Interviewer: The target is a HicB family protein from Pseudomonadota, possibly just one domain of it, and its site features a loop leucine lying beside charged residues. The binder is a nanobody.

The target sequence: MSYLKYKGYLGTIEPDLETGELFGKLAFIRDLVTYAAETLKALEIAFQQSVDGYLEACAEVNKQPDQPFKGTFNVRISPELHRKAVLAASGHSLNAFVSDAIQEKLMRLGV

The starting nanobody: QVQLVESGGGLVQPRGSLRLSCAASGFEFSFVQMSWYRQAPGKEREMVSTISHNSDETNYSDSVKGRFTISRDNAKNTVYLHMNSLKPEDTAVYYCNAFRAKRTPWGQGTQVTVSS

Computed backbone of the complex, before any changes:
């Protein structure tokens, strides 16, 4: 899936087949920020404008803008995997163990 | 020239209802996400609710979830805020605004007063 990118935000690209228009929203954040346009070129501009408008709106109400990918997330794994991970970390941080495991998995995938 | 005109406010008793309207002009309303904000005396302006250009997605602040409903009519260039179960804490001037790159000027707002 391809995303529009601007100032650290990602934006989706979606067609409305009934109208022939394009639309999207900022991905991986809780706040709702959407944009729309008639062409892909106009949509990229609308996306960038929506990001700038979101940041200005947050500043006006003294709100910290949501950021995608803060490095904190929740996962659910089997109790057995949880026990093995804790034991294999052997007195080291579980966070560090999981971070290393993610890095290893990504390297194996060529990422 | 961009204009936003809020209306529909008034004095209402607790647990009452009101419907606010915001008439917009000067931009392509049907492509633009719209929001409602409010400002109580002595407080900062805060976001209340947001609606996508096509109404498919909405968002609400925690203080109004389940009581307020945002809607829009793109044929009339109007966004609405239907407020139910009103509380004295909802007393404020209510404003609409658009998510655009340029700062959209605030309208005069519409006063909502919920008697105690």
């Amino acid at each position: 899936m391809s995303y529009l990118k601007y100032k650290g935000y990602l934006g989706t690209i979606e067609p409305d087949l009934e109208t022939g228009e394009l639309f999207g929203k900022l991905a991986f954040i809780r706040d709702l920020v959407t944009y729309a346009a008639e062409t892909l070129k106009a949509l990229e501009i609308a996306f960038q404008q929506s990001v700038d408008g979101y940041l200005e709106a947050c500043a006006e109400v003294n709100k910290q803008p949501d950021q995608p990918f803060k490095g904190t997330f929740n996962v659910r794994i089997s109790p057995e995997l949880h026990r093995k991970a804790v034991l294999a970390a052997s007195g080291h941080s579980l966070n560090a163990f999981v971070s290393d495991a993610i890095q290893e998995k990504l390297m194996r995938l060529g990422v | 020239q961009v204009q936003l005109v809020e209306s529909g406010g008034g004095l209402v008793q607790p647990r009452g209802s009101l419907r606010l309207s915001c008439a917009a002009s000067g931009f392509e309303f049907s492509f633009v996400q719209m929001s409602w904000y409010r400002q109580a005396p002595g407080k900062e302006r805060e976001m209340v609710s947001t609606i996508s250009h096509n109404s498919d997605e909405t968002n609400y602040s925690d203080s109004v979830k389940g009581r307020f409903t945002i809607s829009r009519d793109n044929a009339k260039n109007t966004v609405y805020l239907h407020m139910n179960s009103l509380k004295p804490e909802d007393t404020a001037v209510y404003y609409c605004n658009a998510f655009r790159a340029k700062r959209t000027p605030w309208g005069q707002g519409t006063q909502v007063t919920v008697s105690s």

What surrounds that leucine?

Designer: Every structure and every change in binding here is computed, not measured. Numbering runs sequentially along each chain, with no antibody scheme. The target's Leu32 and Val33 lead into a strand carrying Thr34 and Ala36, which the binder's CDR1 and CDR2 loops cover. CDR3 reaches toward a target helix bearing Tyr54, Glu56 and Glu60.

Interviewer: The first substitution is glutamine 33 to tyrosine, in CDR1. Does it impair binding?

Designer: Yes, binding is predicted to suffer. The binder's Gln33 hydrogen-bonds to the backbone of the target's Leu32 and Thr34, and to the Thr34 side chain. Tyrosine yields no reliable pose, probably because a ring cannot reproduce the amide's bonds. We keep the starting design.

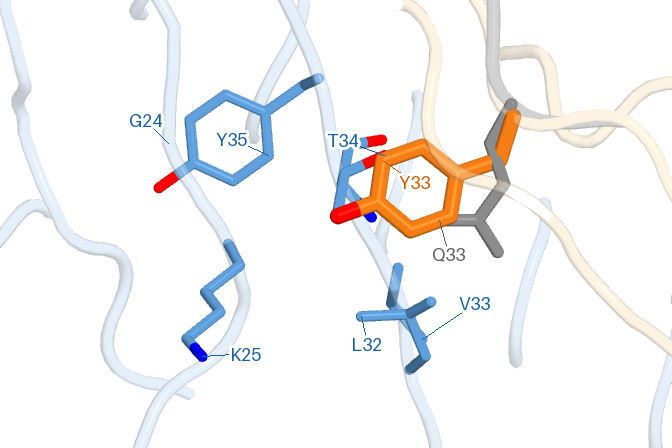
Glutamine 33 to tyrosine, overlaid on the earlier pose near target Leu32 to Thr34, with the old side chain gray, the new one orange and target residues blue. The close-ups each come from a single predicted structure, whose polar contacts are dashed; some don't hold up in repeat predictions, and the text doesn't count them.

Interviewer: Evaluate arginine 103 to glycine, in CDR3: better, worse or equivalent?

Designer: A better binder, by prediction. Arginine forms a salt bridge with the target's Glu60; glycine gives that up and makes a backbone hydrogen bond to the target's Glu56. Shedding the long side chain may let the loop settle against the helix. This becomes the working design.

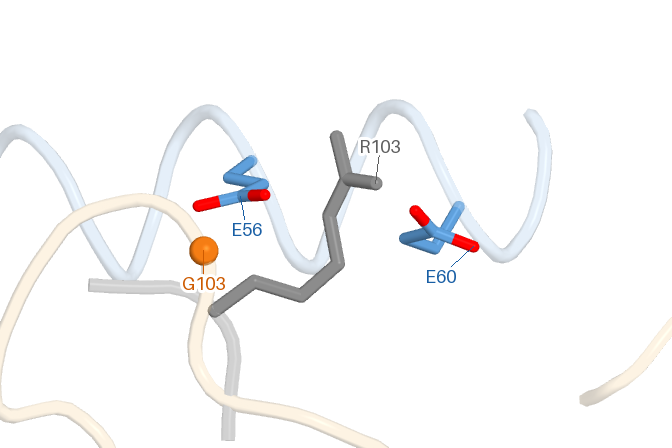
Arginine 103 to glycine, with target Glu56 and Glu60.

Interviewer: I'm worried asparagine 54 to valine, in CDR2, might wreck binding. Should I be?

Designer: Yes, binding is predicted to worsen sharply, with no dependable pose. The asparagine only grazes the target's Asp16, so contacts don't explain it. Perhaps a branched side chain distorts the loop.

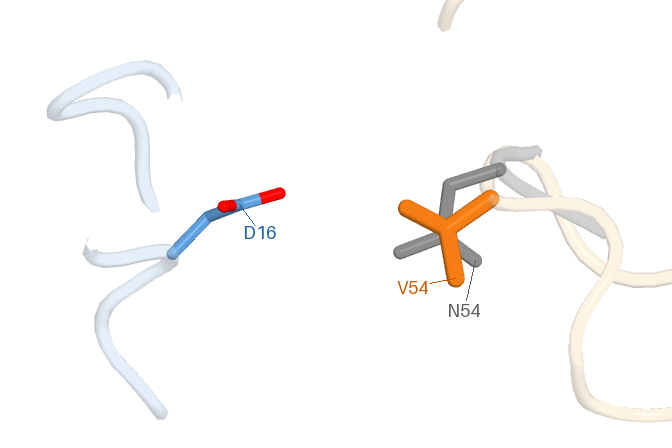
Asparagine 54 to valine, overlaid on the earlier pose beside target Asp16.

Interviewer: Does serine 52 to proline, also in CDR2, disrupt association?

Designer: Yes, the modelled association weakens. Both residues rest against the target's Thr34, so the cost may lie in proline's constrained backbone or the missing hydroxyl. Serine stays.

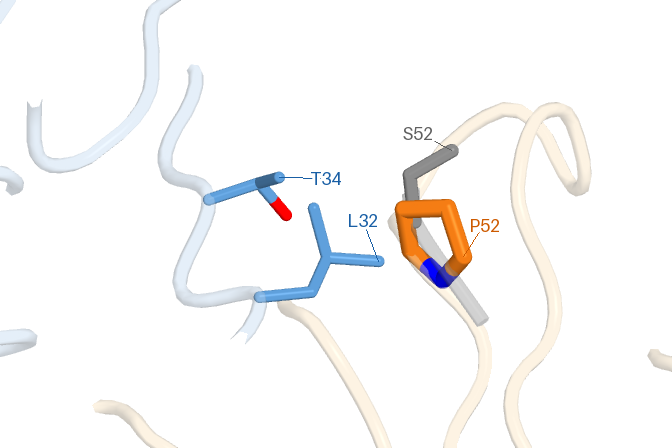
Serine 52 to proline, with target Leu32 and Thr34.

Interviewer: With glutamine 33 to tyrosine and histidine 53 to tyrosine together, is binding tightened or loosened?

Designer: Greatly loosened, going by the prediction, and no convincing pose emerges. Gln33 normally bonds to the target's backbone, while the binder's His53 lies against the target's Phe23 and Ala36. Tyrosine at 33 already hurts alone, so the share owed to position 53 is unclear.

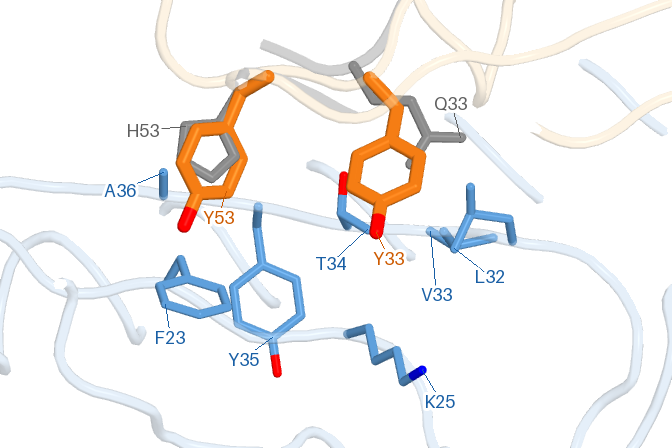
Tyrosines replacing glutamine 33 and histidine 53, overlaid on the earlier pose near target Phe23, Leu32, Thr34 and Ala36.

Interviewer: Does serine 52 to aspartate impair binding?

Designer: Yes, severely, in the model. Serine fits against the target's Thr34, whereas aspartate leaves the complex without a trustworthy pose. A larger, charged group is probably hard to bury there.

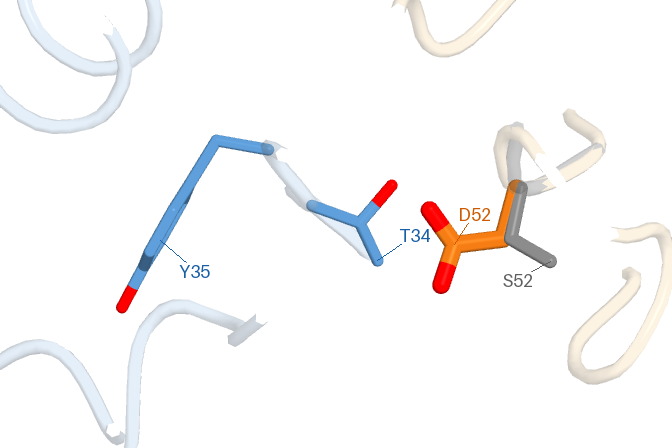
Serine 52 to aspartate, overlaid on the earlier pose by target Thr34 and Tyr35.

Interviewer: How do you rate glutamate 57 to serine in CDR2, with alanine 101 to serine in CDR3?

Designer: About equivalent, as computed. Position 57 loses its salt bridge to the target's Lys25 but still touches Leu32. Either residue at 101 merely brushes the target's Gln49, Gly53 and Glu56. The bridge seems dispensable, unless the two effects cancel. Neither substitution is kept.

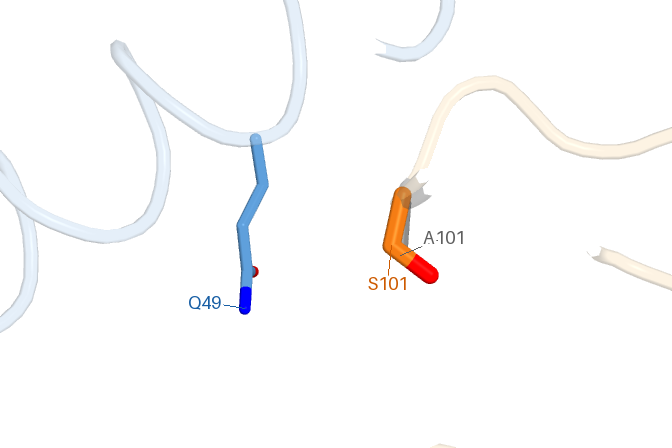
Alanine 101 to serine, with target Gln49.

Interviewer: Should I worry about phenylalanine 31 to threonine, in CDR1?

Designer: Yes, predicted binding falls steeply. The phenylalanine ring spreads across the target's Glu21, Ala36, Ala37 and Glu38, and threonine gives no credible pose. It is probably too small to cover the flat patch those alanines offer.

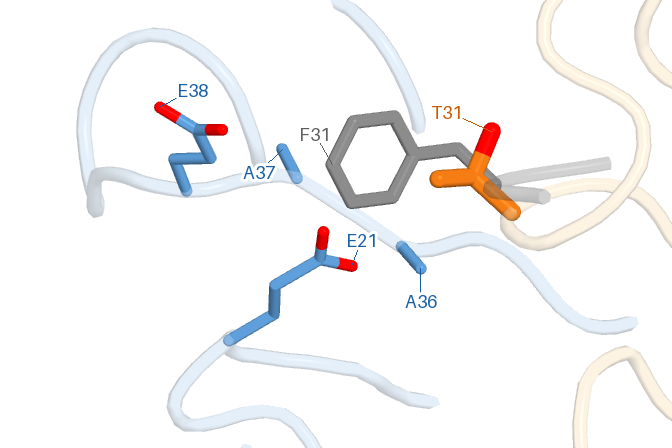
Phenylalanine 31 to threonine, with target Glu21, Ala36, Ala37 and Glu38.

Interviewer: Does glycine 103 to asparagine disrupt association?

Designer: No, association is predicted to be about the same. The backbone bond to the target's Glu56 goes, and asparagine finds no lasting contact. So that bond alone probably doesn't explain glycine's advantage over arginine. Glycine stays.

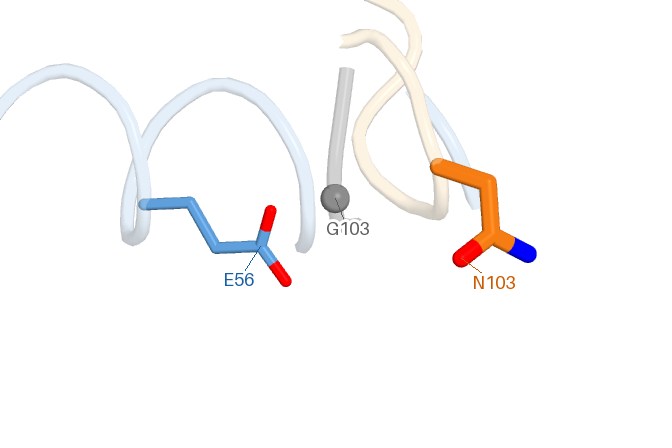
Glycine 103 to asparagine, with target Glu56.

Interviewer: And glycine 103 to lysine: tighter or looser?

Designer: Looser, by the look of the model. Lysine only skims the target's Glu56, without glycine's hydrogen bond, and the binder's Thr50 loses touch with the target's Leu32. Taken with arginine, this suggests long, positive side chains fit poorly here despite the nearby glutamates.

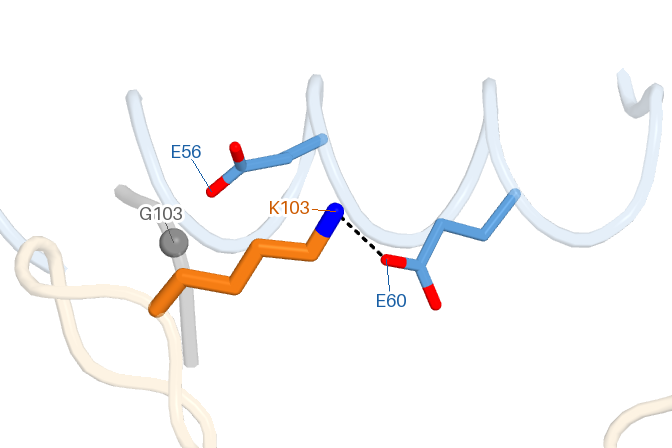
Glycine 103 to lysine, with target Glu56 and Glu60.

Interviewer: Does asparagine 59 to leucine, in CDR2, impair binding?

Designer: No, it is predicted to improve binding. Asparagine hardly reaches the target's Arg30 and Leu32, while leucine packs against Leu32. Covering one hydrophobic side chain with another plausibly supplies the gain. Leu59 joins the working design.

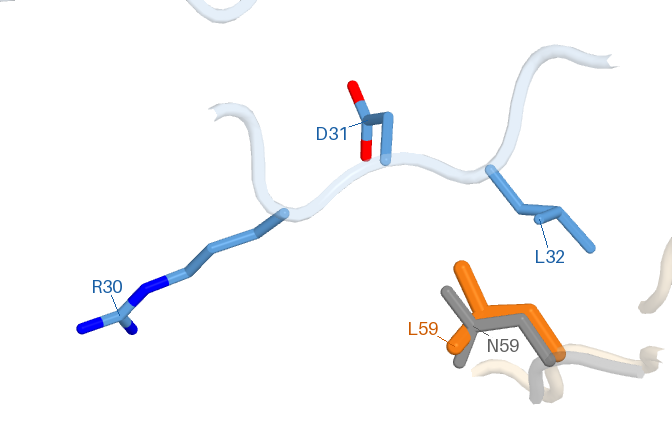
Asparagine 59 to leucine, with target Arg30, Asp31 and Leu32.

Interviewer: Evaluate phenylalanine 99 to leucine together with threonine 104 to asparagine, both in CDR3.

Designer: The prediction is a better binder. Phenylalanine touches the target's Val33 and Ala57; leucine keeps Val33 and meets Ser50, Gly53 and Tyr54, perhaps nestling better between loop and helix. Neither residue at 104 holds a steady contact, but without separate variants neither substitution can take the credit. Both carry forward.

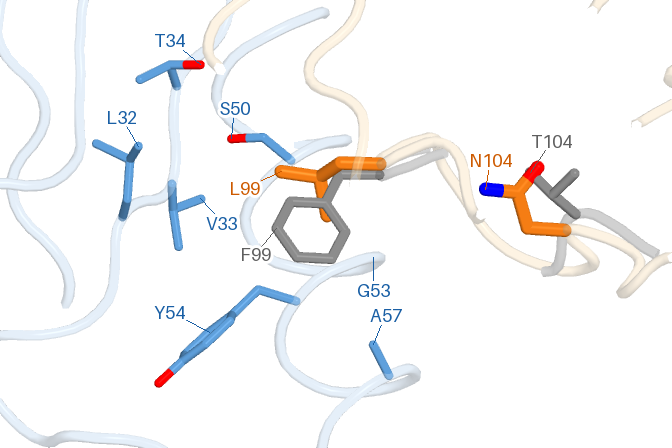
Phenylalanine 99 to leucine and threonine 104 to asparagine, with target Val33, Ser50, Gly53, Tyr54 and Ala57.

Interviewer: Might glutamine 33 to phenylalanine wreck binding?

Designer: Yes, binding is expected to be far worse, and the pose becomes uncertain. Phenylalanine has no polar group to replace glutamine's bonds with the target's Leu32 and Thr34. As with tyrosine, bulk seems no substitute for them.

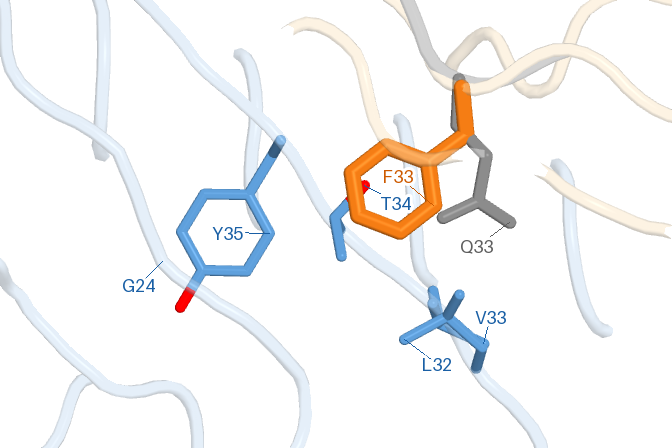
Glutamine 33 to phenylalanine, overlaid on the earlier pose near target Leu32, Val33 and Thr34.

Interviewer: Does alanine 101 to glycine disrupt association?

Designer: No, modelled association is essentially unaffected. Alanine leans on the target's Gln49, and glycine only brushes Gln49, Gly53 and Glu56. The methyl group apparently adds little, though the working design retains it.

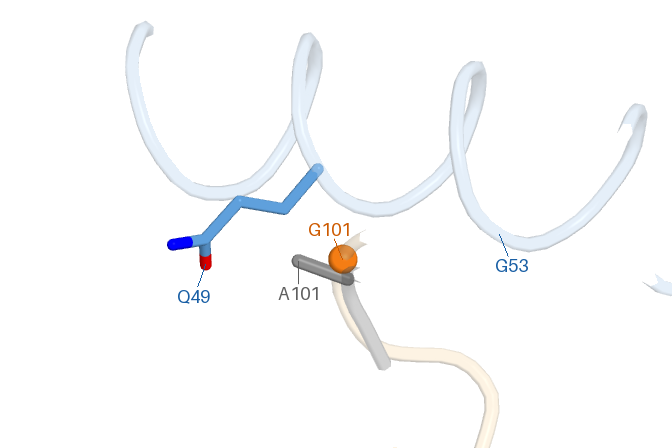
Alanine 101 to glycine, with target Gln49 and Gly53.

Interviewer: With serine 52 to leucine and glutamate 57 to aspartate, does binding tighten or loosen?

Designer: It loosens drastically in the prediction, leaving no secure pose. The original residues meet the target's Thr34, Lys25 and Leu32. I suspect crowding at 52, since its other replacements also fare poorly and an earlier pair tolerates serine at 57, but this step cannot separate the two.

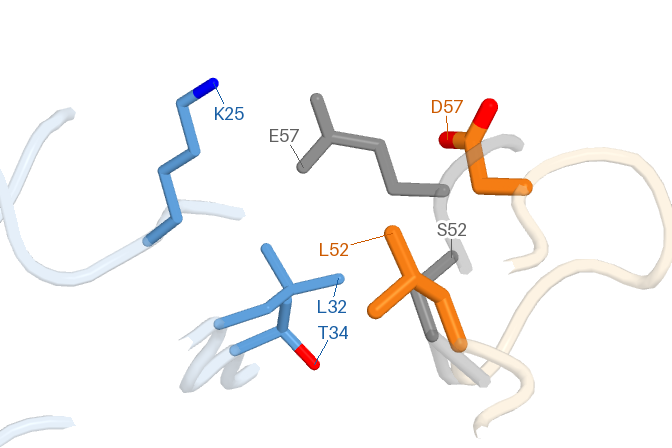
Serine 52 to leucine and glutamate 57 to aspartate, with target Lys25, Leu32 and Thr34.

Interviewer: Does lysine 102 to glycine, in CDR3, impair binding?

Designer: No, predicted binding is left intact. Lysine's packing against the target's Glu56 gives way to a backbone hydrogen bond with the same residue, while the binder's Leu99 loses contact with the target's Ser50. These changes may balance out. Lysine stays.

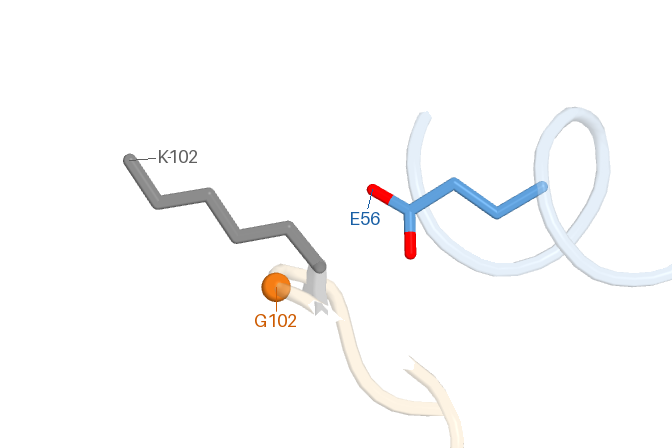
Lysine 102 to glycine, with target Glu56.

Interviewer: Better, worse or equivalent: glutamine 33 to isoleucine, with threonine 58 to valine in CDR2?

Designer: Much worse, as modelled, with no settled pose. The binder's Thr58 scarcely touches the target's Leu32, whereas isoleucine cannot make Gln33's side-chain hydrogen bonds. That makes position 33 the likelier cause, although it isn't isolated here.

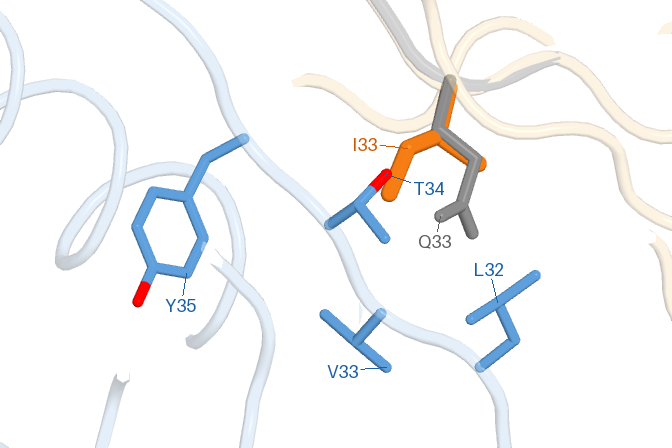
Glutamine 33 to isoleucine, overlaid on the earlier pose near target Leu32, Val33 and Thr34.

Interviewer: Should asparagine 54 to threonine, with lysine 102 to arginine, worry me?

Designer: Yes, binding is predicted to drop a long way. The faint contact with the target's Asp16 and the packing on its Glu56 both vanish, which seems too little to explain it. Threonine branches like valine, so CDR2 shape may again be at issue, but arginine could contribute too.

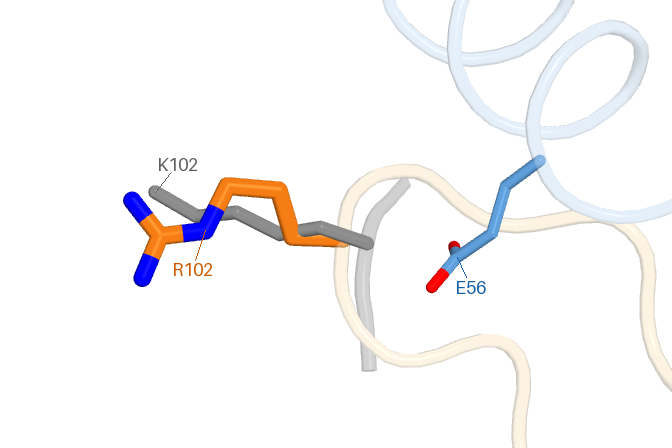
Lysine 102 to arginine, with target Glu56.

Interviewer: Which design comes out best overall?

Designer: The one combining arginine 103 to glycine, asparagine 59 to leucine, phenylalanine 99 to leucine and threonine 104 to asparagine. It is predicted to bind far better than the start, with moderate confidence in the modelled interface.

Its sequence: QVQLVESGGGLVQPRGSLRLSCAASGFEFSFVQMSWYRQAPGKEREMVSTISHNSDETLYSDSVKGRFTISRDNAKNTVYLHMNSLKPEDTAVYYCNALRAKGNPWGQGTQVTVSS

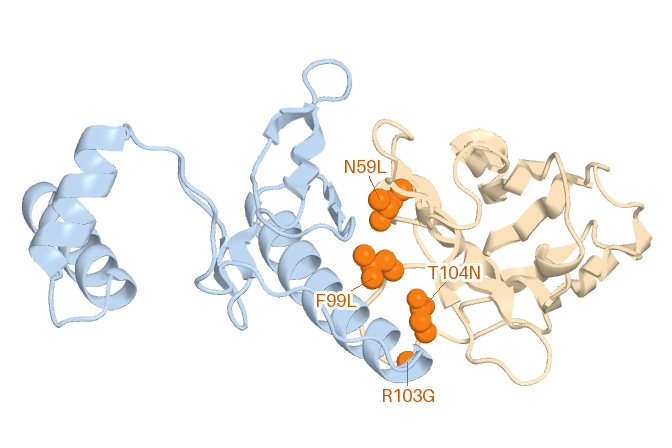
The final complex, with the target pale blue, the binder pale orange and side chains that differ from the start as orange spheres.

Interviewer: So what does this target want from a binder?

Designer: The predictions favor three anchors on the binder: Gln33, whose amide bonds to the target's Leu32 and Thr34; a broad ring at 31 over the target's Ala36 and Ala37; and a small serine at 52 against its Thr34. They also favor leucine at 59 to cover the target's Leu32, and leucine at 99 between its Val33 and helix, though that one is only assessed alongside Asn104.

Toward the helix, glycine or asparagine suits binder position 103, small residues are tolerated at 101, and lysine or glycine serves at 102. Salt bridges to the target's Glu60 and Lys25 appear optional. The predictions argue against aromatic or hydrophobic replacements at 33, a small polar residue at 31, and bulk, charge or proline at 52. They also disfavor long, positive side chains at 103 and branched ones at 54, where asparagine seems to matter despite making so little contact.